# Notebook: Minibinder Replacements Against a DUF6957 Domain-Containing Protein

The target is a DUF6957 domain-containing protein from Gammaproteobacteria.

Target sequence: MKSLKEITELLYASGVPMPGSSMSDEDALSYARKNFPCGNFCLVRDWLWLDIETTDAQRHALEKTQRQPALIYAHQVVFDSERRWDVGDFVRSSLLHQFSKGFHFKTLNSVYLLLGPGSRKRANAGTIACLI

Starting binder, the first incumbent: GKEKRKFLKDLAKYMKRSFKKMDKQLERFIEKGNLKNYKKVSKKTKKFKKDARKFRRELVASDLTVEEMEDALEDFLFNFIVDFGD

Predicted starting complex, target first:
């Protein structure tokens, strides 16, 4: 199993910087309600884009269901339209379906709106599973 | 050997922590009256617990090396990540 050092490095070591939307929480909520009036959305800050190390077989299986081996782990939920998490909770998304507009991280079930700067890192499934 | 026993002990500790986290999430859905997500997550939690216990039993009975058990665990956890989400 993964050591405390490996988990600490995933969470706190430098990753590749990524921008998110510069909108305030209030503006982002108004934006989300306007753009996803019937859908599930979650506004997040202090987020990590985690690329999952996969075998070719695993990657092909995901592609058949229109998914990519990436997910969001965020330290702060700003708002969740289905109230699956409280404000300030950690959150983990399901796998990426489509990323657009520089901050729309869309899964098959929800859109995660990435607010403020975050980072992108690569890790194996075992390390990621220890976070969730 | 000794390496196999340590691996399986560590796996059991991981499973215990993971099950506890899942149960806490279910409690939060109940507290909020979120029956839709409670039903969805409860079903997936029961499946994961069953699959994880079976997986560990299979490793115990196997002749796999530690490296092979690590590969099997990575595949098992990948499938868990795929199945368990928003």

The structures and effects below are all computed by a structure prediction model, not measured, and real binding may differ.

## K21→M

With the replacement K21→M, predicted affinity decreases. K21 sits on the binder's helix 1, where its side chain hydrogen-bonds to the backbone of the target's C130. M21 packs against the target's I7 instead, and the whole pose shifts. Q25 loses its hydrogen bond to the backbone of the target's R84, and K36 its salt bridge with the target's E82. A likely reason is that methionine cannot replace lysine's hydrogen bond. The starting design remains the incumbent.

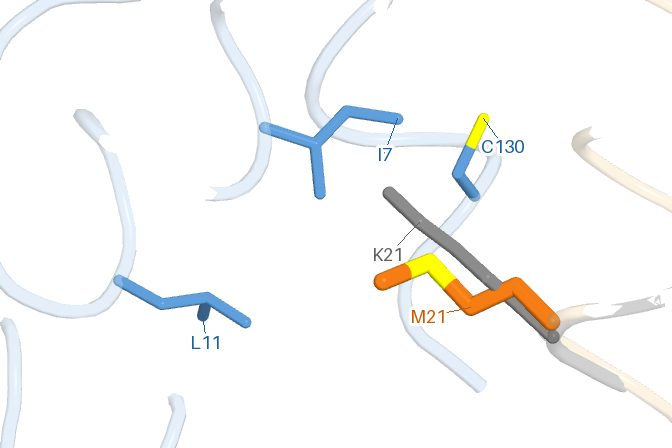
K21→M, with the old binder laid onto the new pose: old side chain gray, new one orange, and the target's I7, L11 and C130 blue. These views use one predicted model apiece and draw its polar contacts as dashes; the discussion ignores those that don't recur across predictions.

## Y14→L / I81→F

This step pairs Y14→L on helix 1 with I81→F on helix 3, and predicted affinity falls sharply. In the incumbent, Y14 packs on the target's M1, A129 and C130, and its side chain hydrogen-bonds to the backbone of A129. I81 packs on the target's A125, I128 and A129. The model no longer places the binder reliably, so the new contacts cannot be read. Leucine lacks tyrosine's hydroxyl and phenylalanine is bulkier than isoleucine; either change could plausibly hurt, and the pair does not say which does. The incumbent stays.

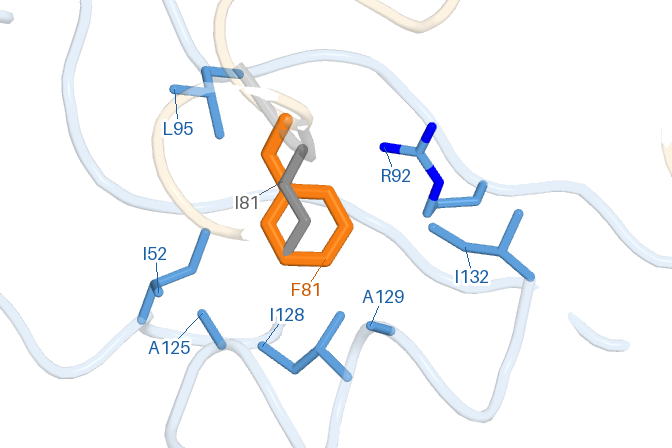
I81→F, with the target's I52, R92, L95, A125, I128, A129 and I132.

## Q25→M / F78→Q

Q25→M on helix 1 joins F78→Q on helix 3. Predicted affinity decreases by a wide margin, and again no dependable pose emerges. Before the change, Q25's side chain hydrogen-bonds to the backbone of the target's R84, while F78 packs among the target's I52, T54, Q58 and L62. Glutamine is polar and probably suits that largely greasy pocket poorly, though the loss at position 25 may contribute. The incumbent is unchanged.

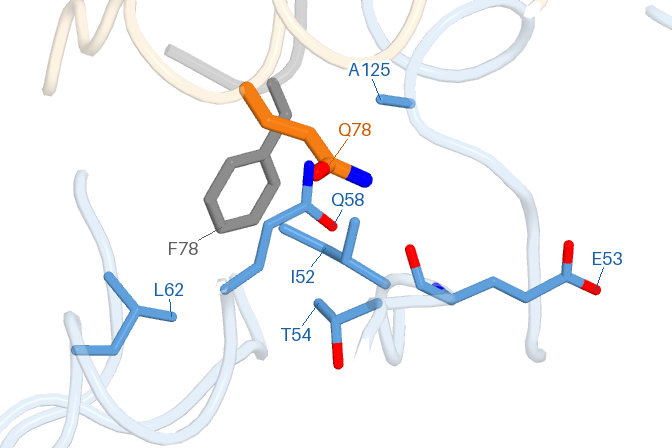
F78→Q, with the variant laid onto the earlier design's pose, beside the target's I52, E53, T54, Q58, L62 and A125.

## K32→M / F78→E

Here K32→M on helix 1 accompanies F78→E, and there is another large fall in predicted affinity. K32 forms a salt bridge with the target's D86, which methionine cannot make. At position 78, a negative charge now replaces an aromatic ring beside I52 and L62, probably an unfavorable exchange. The binder's placement is once more uncertain, and the two effects cannot be separated. The incumbent holds.

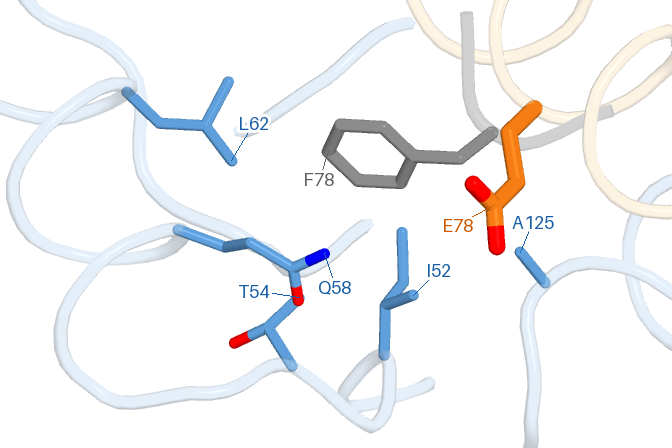
F78→E, with the target's I52, T54, Q58, L62 and A125.

## E74→Q / F80→S

Both replacements, E74→Q and F80→S, lie on helix 3; together they lower predicted affinity. E74 starts with a salt bridge to the target's K2, packing on N124, and side-chain hydrogen bonds to the backbone of A125 and G126. Q74 only packs on A125. F80 packs on the target's I132, whereas S80 makes no steady contact. Lost charge and lost nonpolar surface are both plausible causes, so neither takes the blame alone. The incumbent is retained.

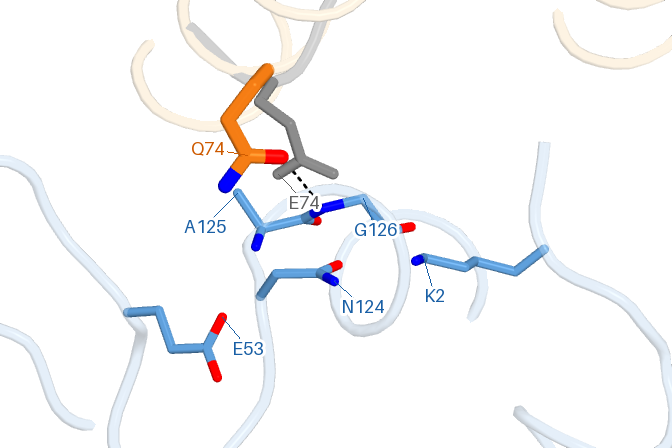
E74→Q, with the target's K2, E53, N124, A125 and G126.

## E74→Y

E74→Y, tried alone, also brings a decrease in predicted affinity. Y74 hydrogen-bonds to the target's K2 and packs on G126, but the salt bridge and the hydrogen bonds to the backbone of A125 and G126 disappear. Tyrosine is polar at its tip yet carries no negative charge, which may be why it is a poor substitute beside K2. The incumbent does not change.

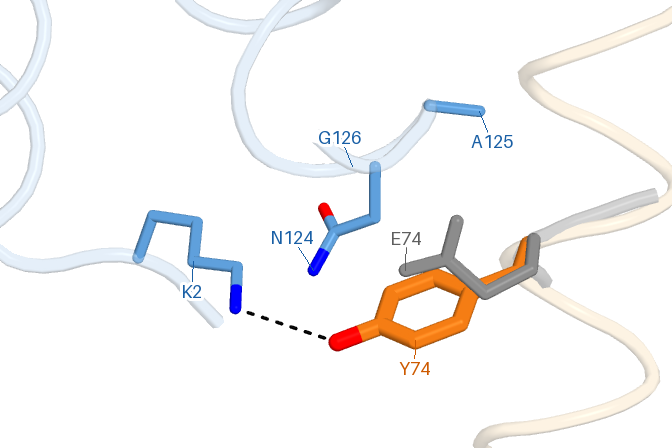
E74→Y, with the target's K2, N124, A125 and G126.

## L11→F / F29→I

L11→F and F29→I, both on helix 1, leave predicted affinity about where it was. L11 only grazes the target's M1, and F11 has no steady contact. F29 packs on the target's R84, but I29 does not. Elsewhere, R28 loses its salt bridge with the target's D86, and Q25 and N34 each lose a hydrogen bond to the target's backbone, while L77 gains packing on A125. The contacts do not explain why so little changes overall. The incumbent is kept.

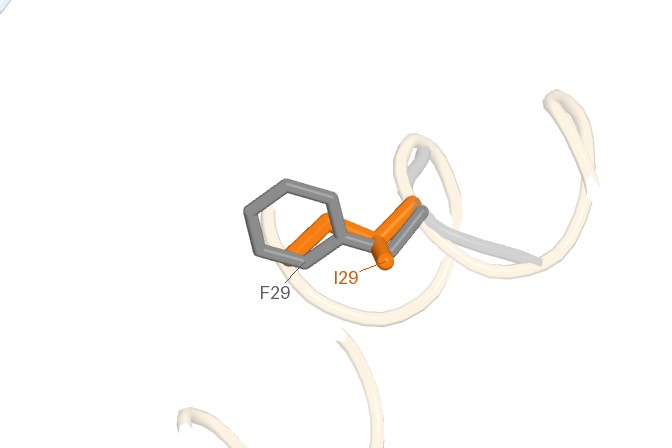
F29→I, with the old binder laid onto the new pose; no target residue is close enough to be drawn.

## L11→S / K32→E

In this step, L11→S is combined with K32→E, and predicted affinity falls. S11 still just grazes M1, much as L11 does. K32's salt bridge with the target's D86 gives way to E32, which sits near that same residue with a matching negative charge. Repulsion there is a reasonable inference, even though K21 gains contacts with I132 and R28 gains a hydrogen bond to the backbone of R84. The incumbent stands.

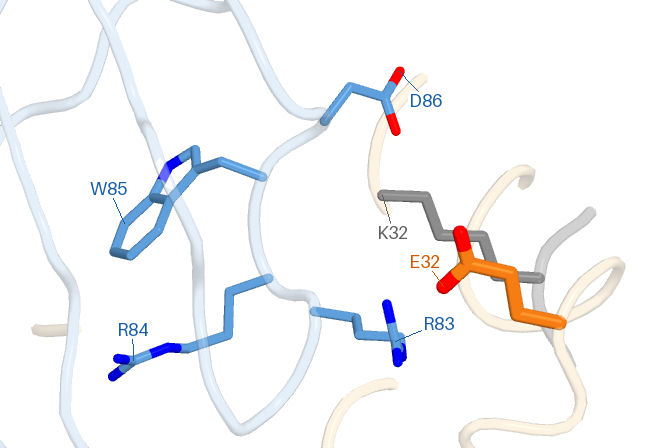
K32→E, with the target's R83, R84, W85 and D86.

## D10→E / S18→A

For D10→E with S18→A, both on helix 1, predicted affinity is essentially unchanged. D10 packs on the target's M1; E10 loses that steady contact while keeping the negative charge. S18 touches nothing steadily, and A18 only brushes I132. These are small changes at the interface, which may be why the outcome barely moves. The incumbent remains in place.

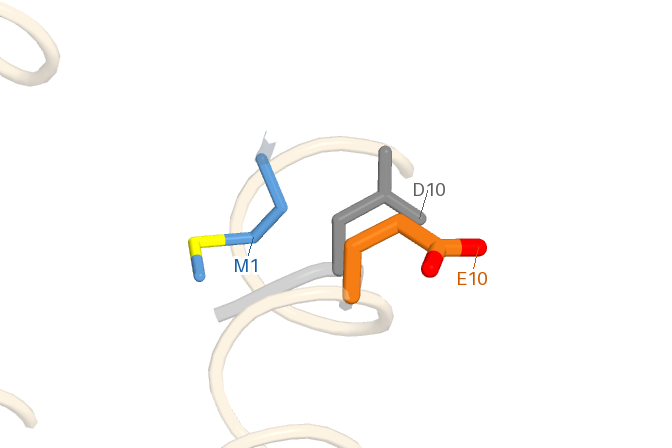
D10→E, with the target's M1.

## D10→F / D75→L

D10→F now comes with D75→L on helix 3, and predicted affinity decreases. F10 still packs on M1. D75 hydrogen-bonds to the target's Q58, while L75 merely skims it, since leucine's side chain cannot form that bond. This loss is a plausible reason, but K36 also loses its salt bridge with the target's E82, and the pair leaves the cause open. The incumbent is not replaced.

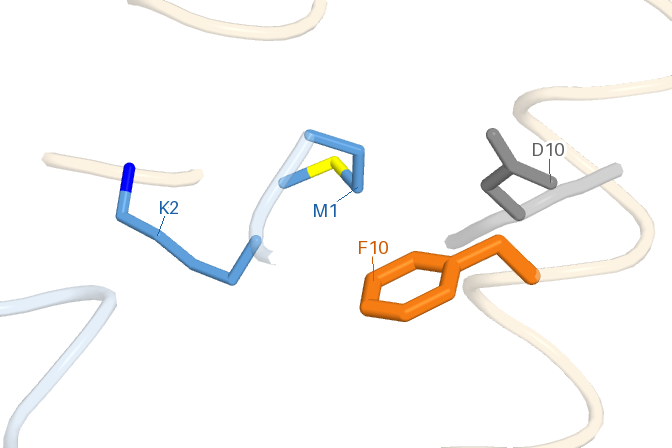
D10→F, with the target's M1 and K2.

## F84→M

With F84→M, in the loop near the binder's C-terminus, predicted affinity increases. F84 makes a backbone hydrogen bond to the target's R92. M84 instead packs on R92 and I132, and the neighboring G85 now supplies a backbone hydrogen bond to R92. V82 also gains packing on L95. The added nonpolar contact with I132 may help, and it comes despite the loss of F80's packing on I132 and R28's salt bridge with the target's D86. This design becomes the incumbent.

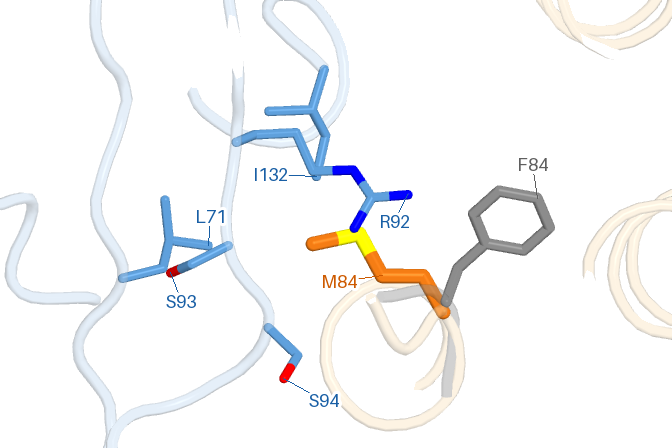
F84→M, with the target's L71, R92, S93, S94 and I132.

## K36→H / D75→Q

K36→H on helix 2 and D75→Q on helix 3 are made on the new incumbent, and predicted affinity falls. K36's salt bridge with the target's E82 is gone, and H36 makes no steady contact. Q75 keeps the hydrogen bond to Q58 and also packs on it. Histidine is often uncharged, so the missing salt bridge is a possible reason. However, F78 also loses its packing on I52, and the two replacements were not tested apart. The F84→M design remains the incumbent.

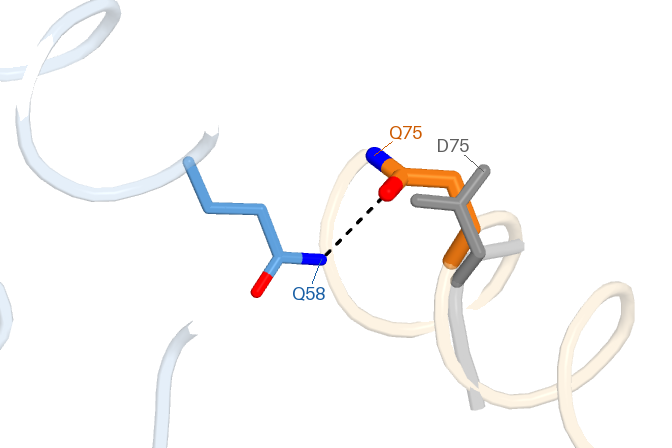
D75→Q, with the target's Q58.

## N37→L / G85→A

N37→L on helix 2 and G85→A in the C-terminal loop together reduce predicted affinity. N37 hydrogen-bonds to the target's E82, both side chain and backbone; L37 packs on R84 instead. A85 retains G85's backbone hydrogen bond to R92. Losing asparagine's polar contacts is therefore the more visible change, though not a proven cause. The incumbent carries on.

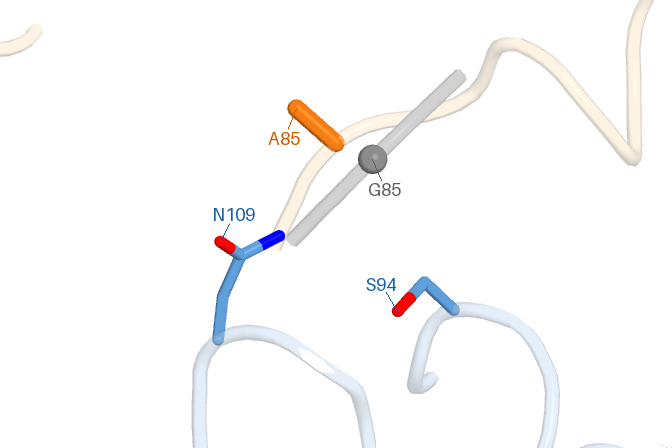
G85→A, with the target's S94 and N109.

## D86→T

D86→T changes the binder's last residue, and predicted affinity decreases. The binder's D86 has side-chain hydrogen bonds to the target's S94, T107, N109 and Y112, and packs on several of the same residues. T86 keeps a backbone hydrogen bond to R84 and adds one to Y112, but the side-chain network is lost, as is M84's packing on R92 and I132. Threonine is uncharged and probably cannot stand in for the acid. The incumbent is unaltered.

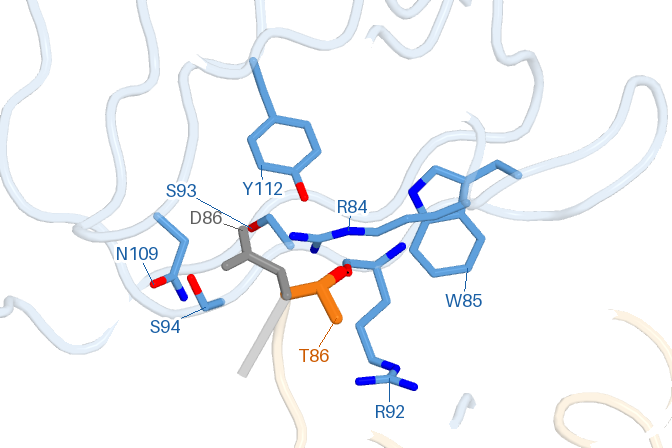
D86→T, with the target's R84, W85, R92, S93, S94, N109 and Y112.

## D86→P

At the same position, D86→P produces a large drop in predicted affinity. P86 packs on the target's R84 and makes a backbone hydrogen bond to S94, but its side chain cannot hydrogen-bond at all, a likely reason for the loss. M84 again loses its packing on R92 and I132, and G85 loses its backbone hydrogen bond to R92. The incumbent persists.

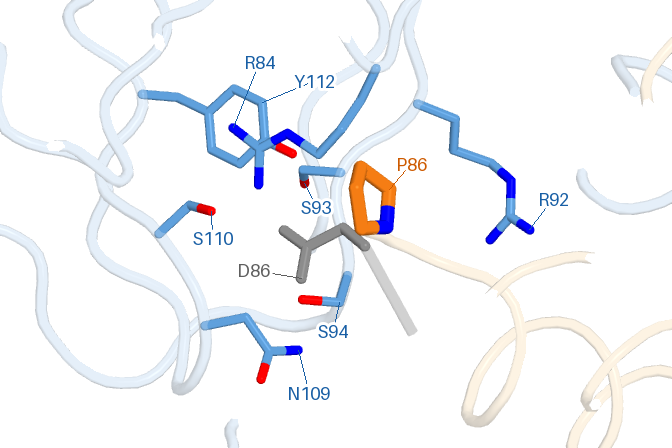
D86→P, with the target's R84, R92, S93, S94, N109, S110 and Y112.

## Q25→R / L77→F

Q25→R on helix 1 is made together with L77→F on helix 3, and predicted affinity rises. Q25 only grazes the target's R84 in the incumbent. R25 hydrogen-bonds to that residue's backbone and packs on W85, although it also lies near the like-charged R92. L77 packs on A129, while the larger F77 reaches A125, G126 and A129. Broader contact at both positions is a plausible reason, but their shares cannot be divided. This design is the new incumbent.

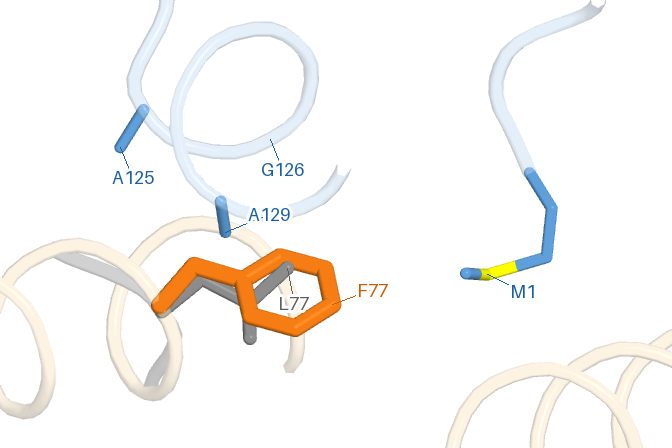
L77→F, with the target's M1, A125, G126 and A129.

## E74→F

E74→F on helix 3 makes predicted affinity fall steeply. E74 packs on the target's N124 and A125 and hydrogen-bonds to the backbone of A125 and G126. F74 packs only on G126, and phenylalanine's side chain cannot replace those hydrogen bonds. K21 also loses its hydrogen bonds to the backbone of L131 and I132. The loss of polar contact probably outweighs I81's new packing on L95. The incumbent is not displaced.

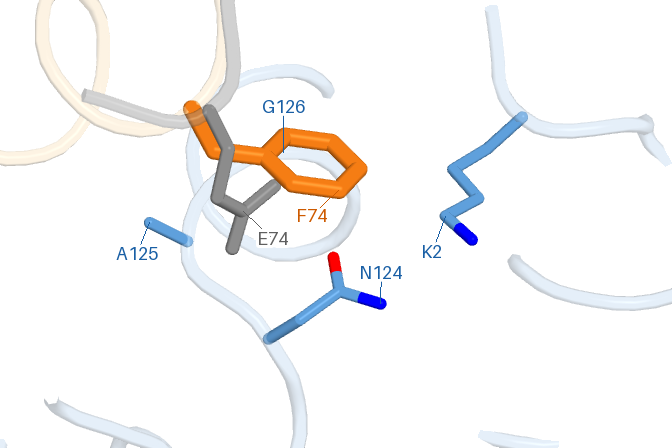
E74→F, with the target's K2, N124, A125 and G126.

## The final design

The best design overall is the one carrying Q25→R, L77→F and F84→M. Its predicted affinity is far higher than the starting design's, and its modelled interface is confident.

Final sequence: GKEKRKFLKDLAKYMKRSFKKMDKRLERFIEKGNLKNYKKVSKKTKKFKKDARKFRRELVASDLTVEEMEDALEDFFFNFIVDMGD

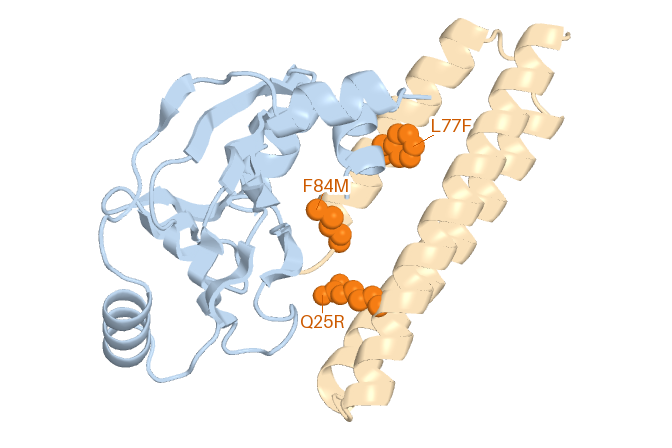
The whole final complex, with the target pale blue, the binder pale orange, and the side chains that differ from the start as orange spheres.

## What this target wants from a binder

The predictions favor a binder that joins nonpolar packing to well-placed polar and charged groups. The clearest evidence is at positions 74 and 86. Glutamate at 74 serves the target's A125 and G126 backbone, and tyrosine or phenylalanine alone does worse; glutamine also loses, though alongside F80→S. Aspartate at 86 suits the polar cluster around S94, T107 and Y112 better than threonine or, especially, proline. Lysine at 21, which reaches the backbone near the target's C-terminus, is favored over methionine.

Among nonpolar positions, methionine at 84 is favored over phenylalanine. Phenylalanine at 77 and arginine at 25 are favored as a pair. An aromatic at 78 looks important beside T54, Q58 and L62, since both polar replacements fail badly, though each had a partner. Y14 and I81 also look worth keeping, but were changed only together.

Other lessons are more tentative. A positive charge at 32 fits the target's D86, and polar side chains at 37 and 75 fit E82 and Q58, but all of these were tested only in pairs. Positions 10, 11, 18 and 29 tolerate some changes. What the predictions advise against is removing the acids at 74 and 86, placing a polar or charged side chain at 78, or setting a negative charge near the target's D86.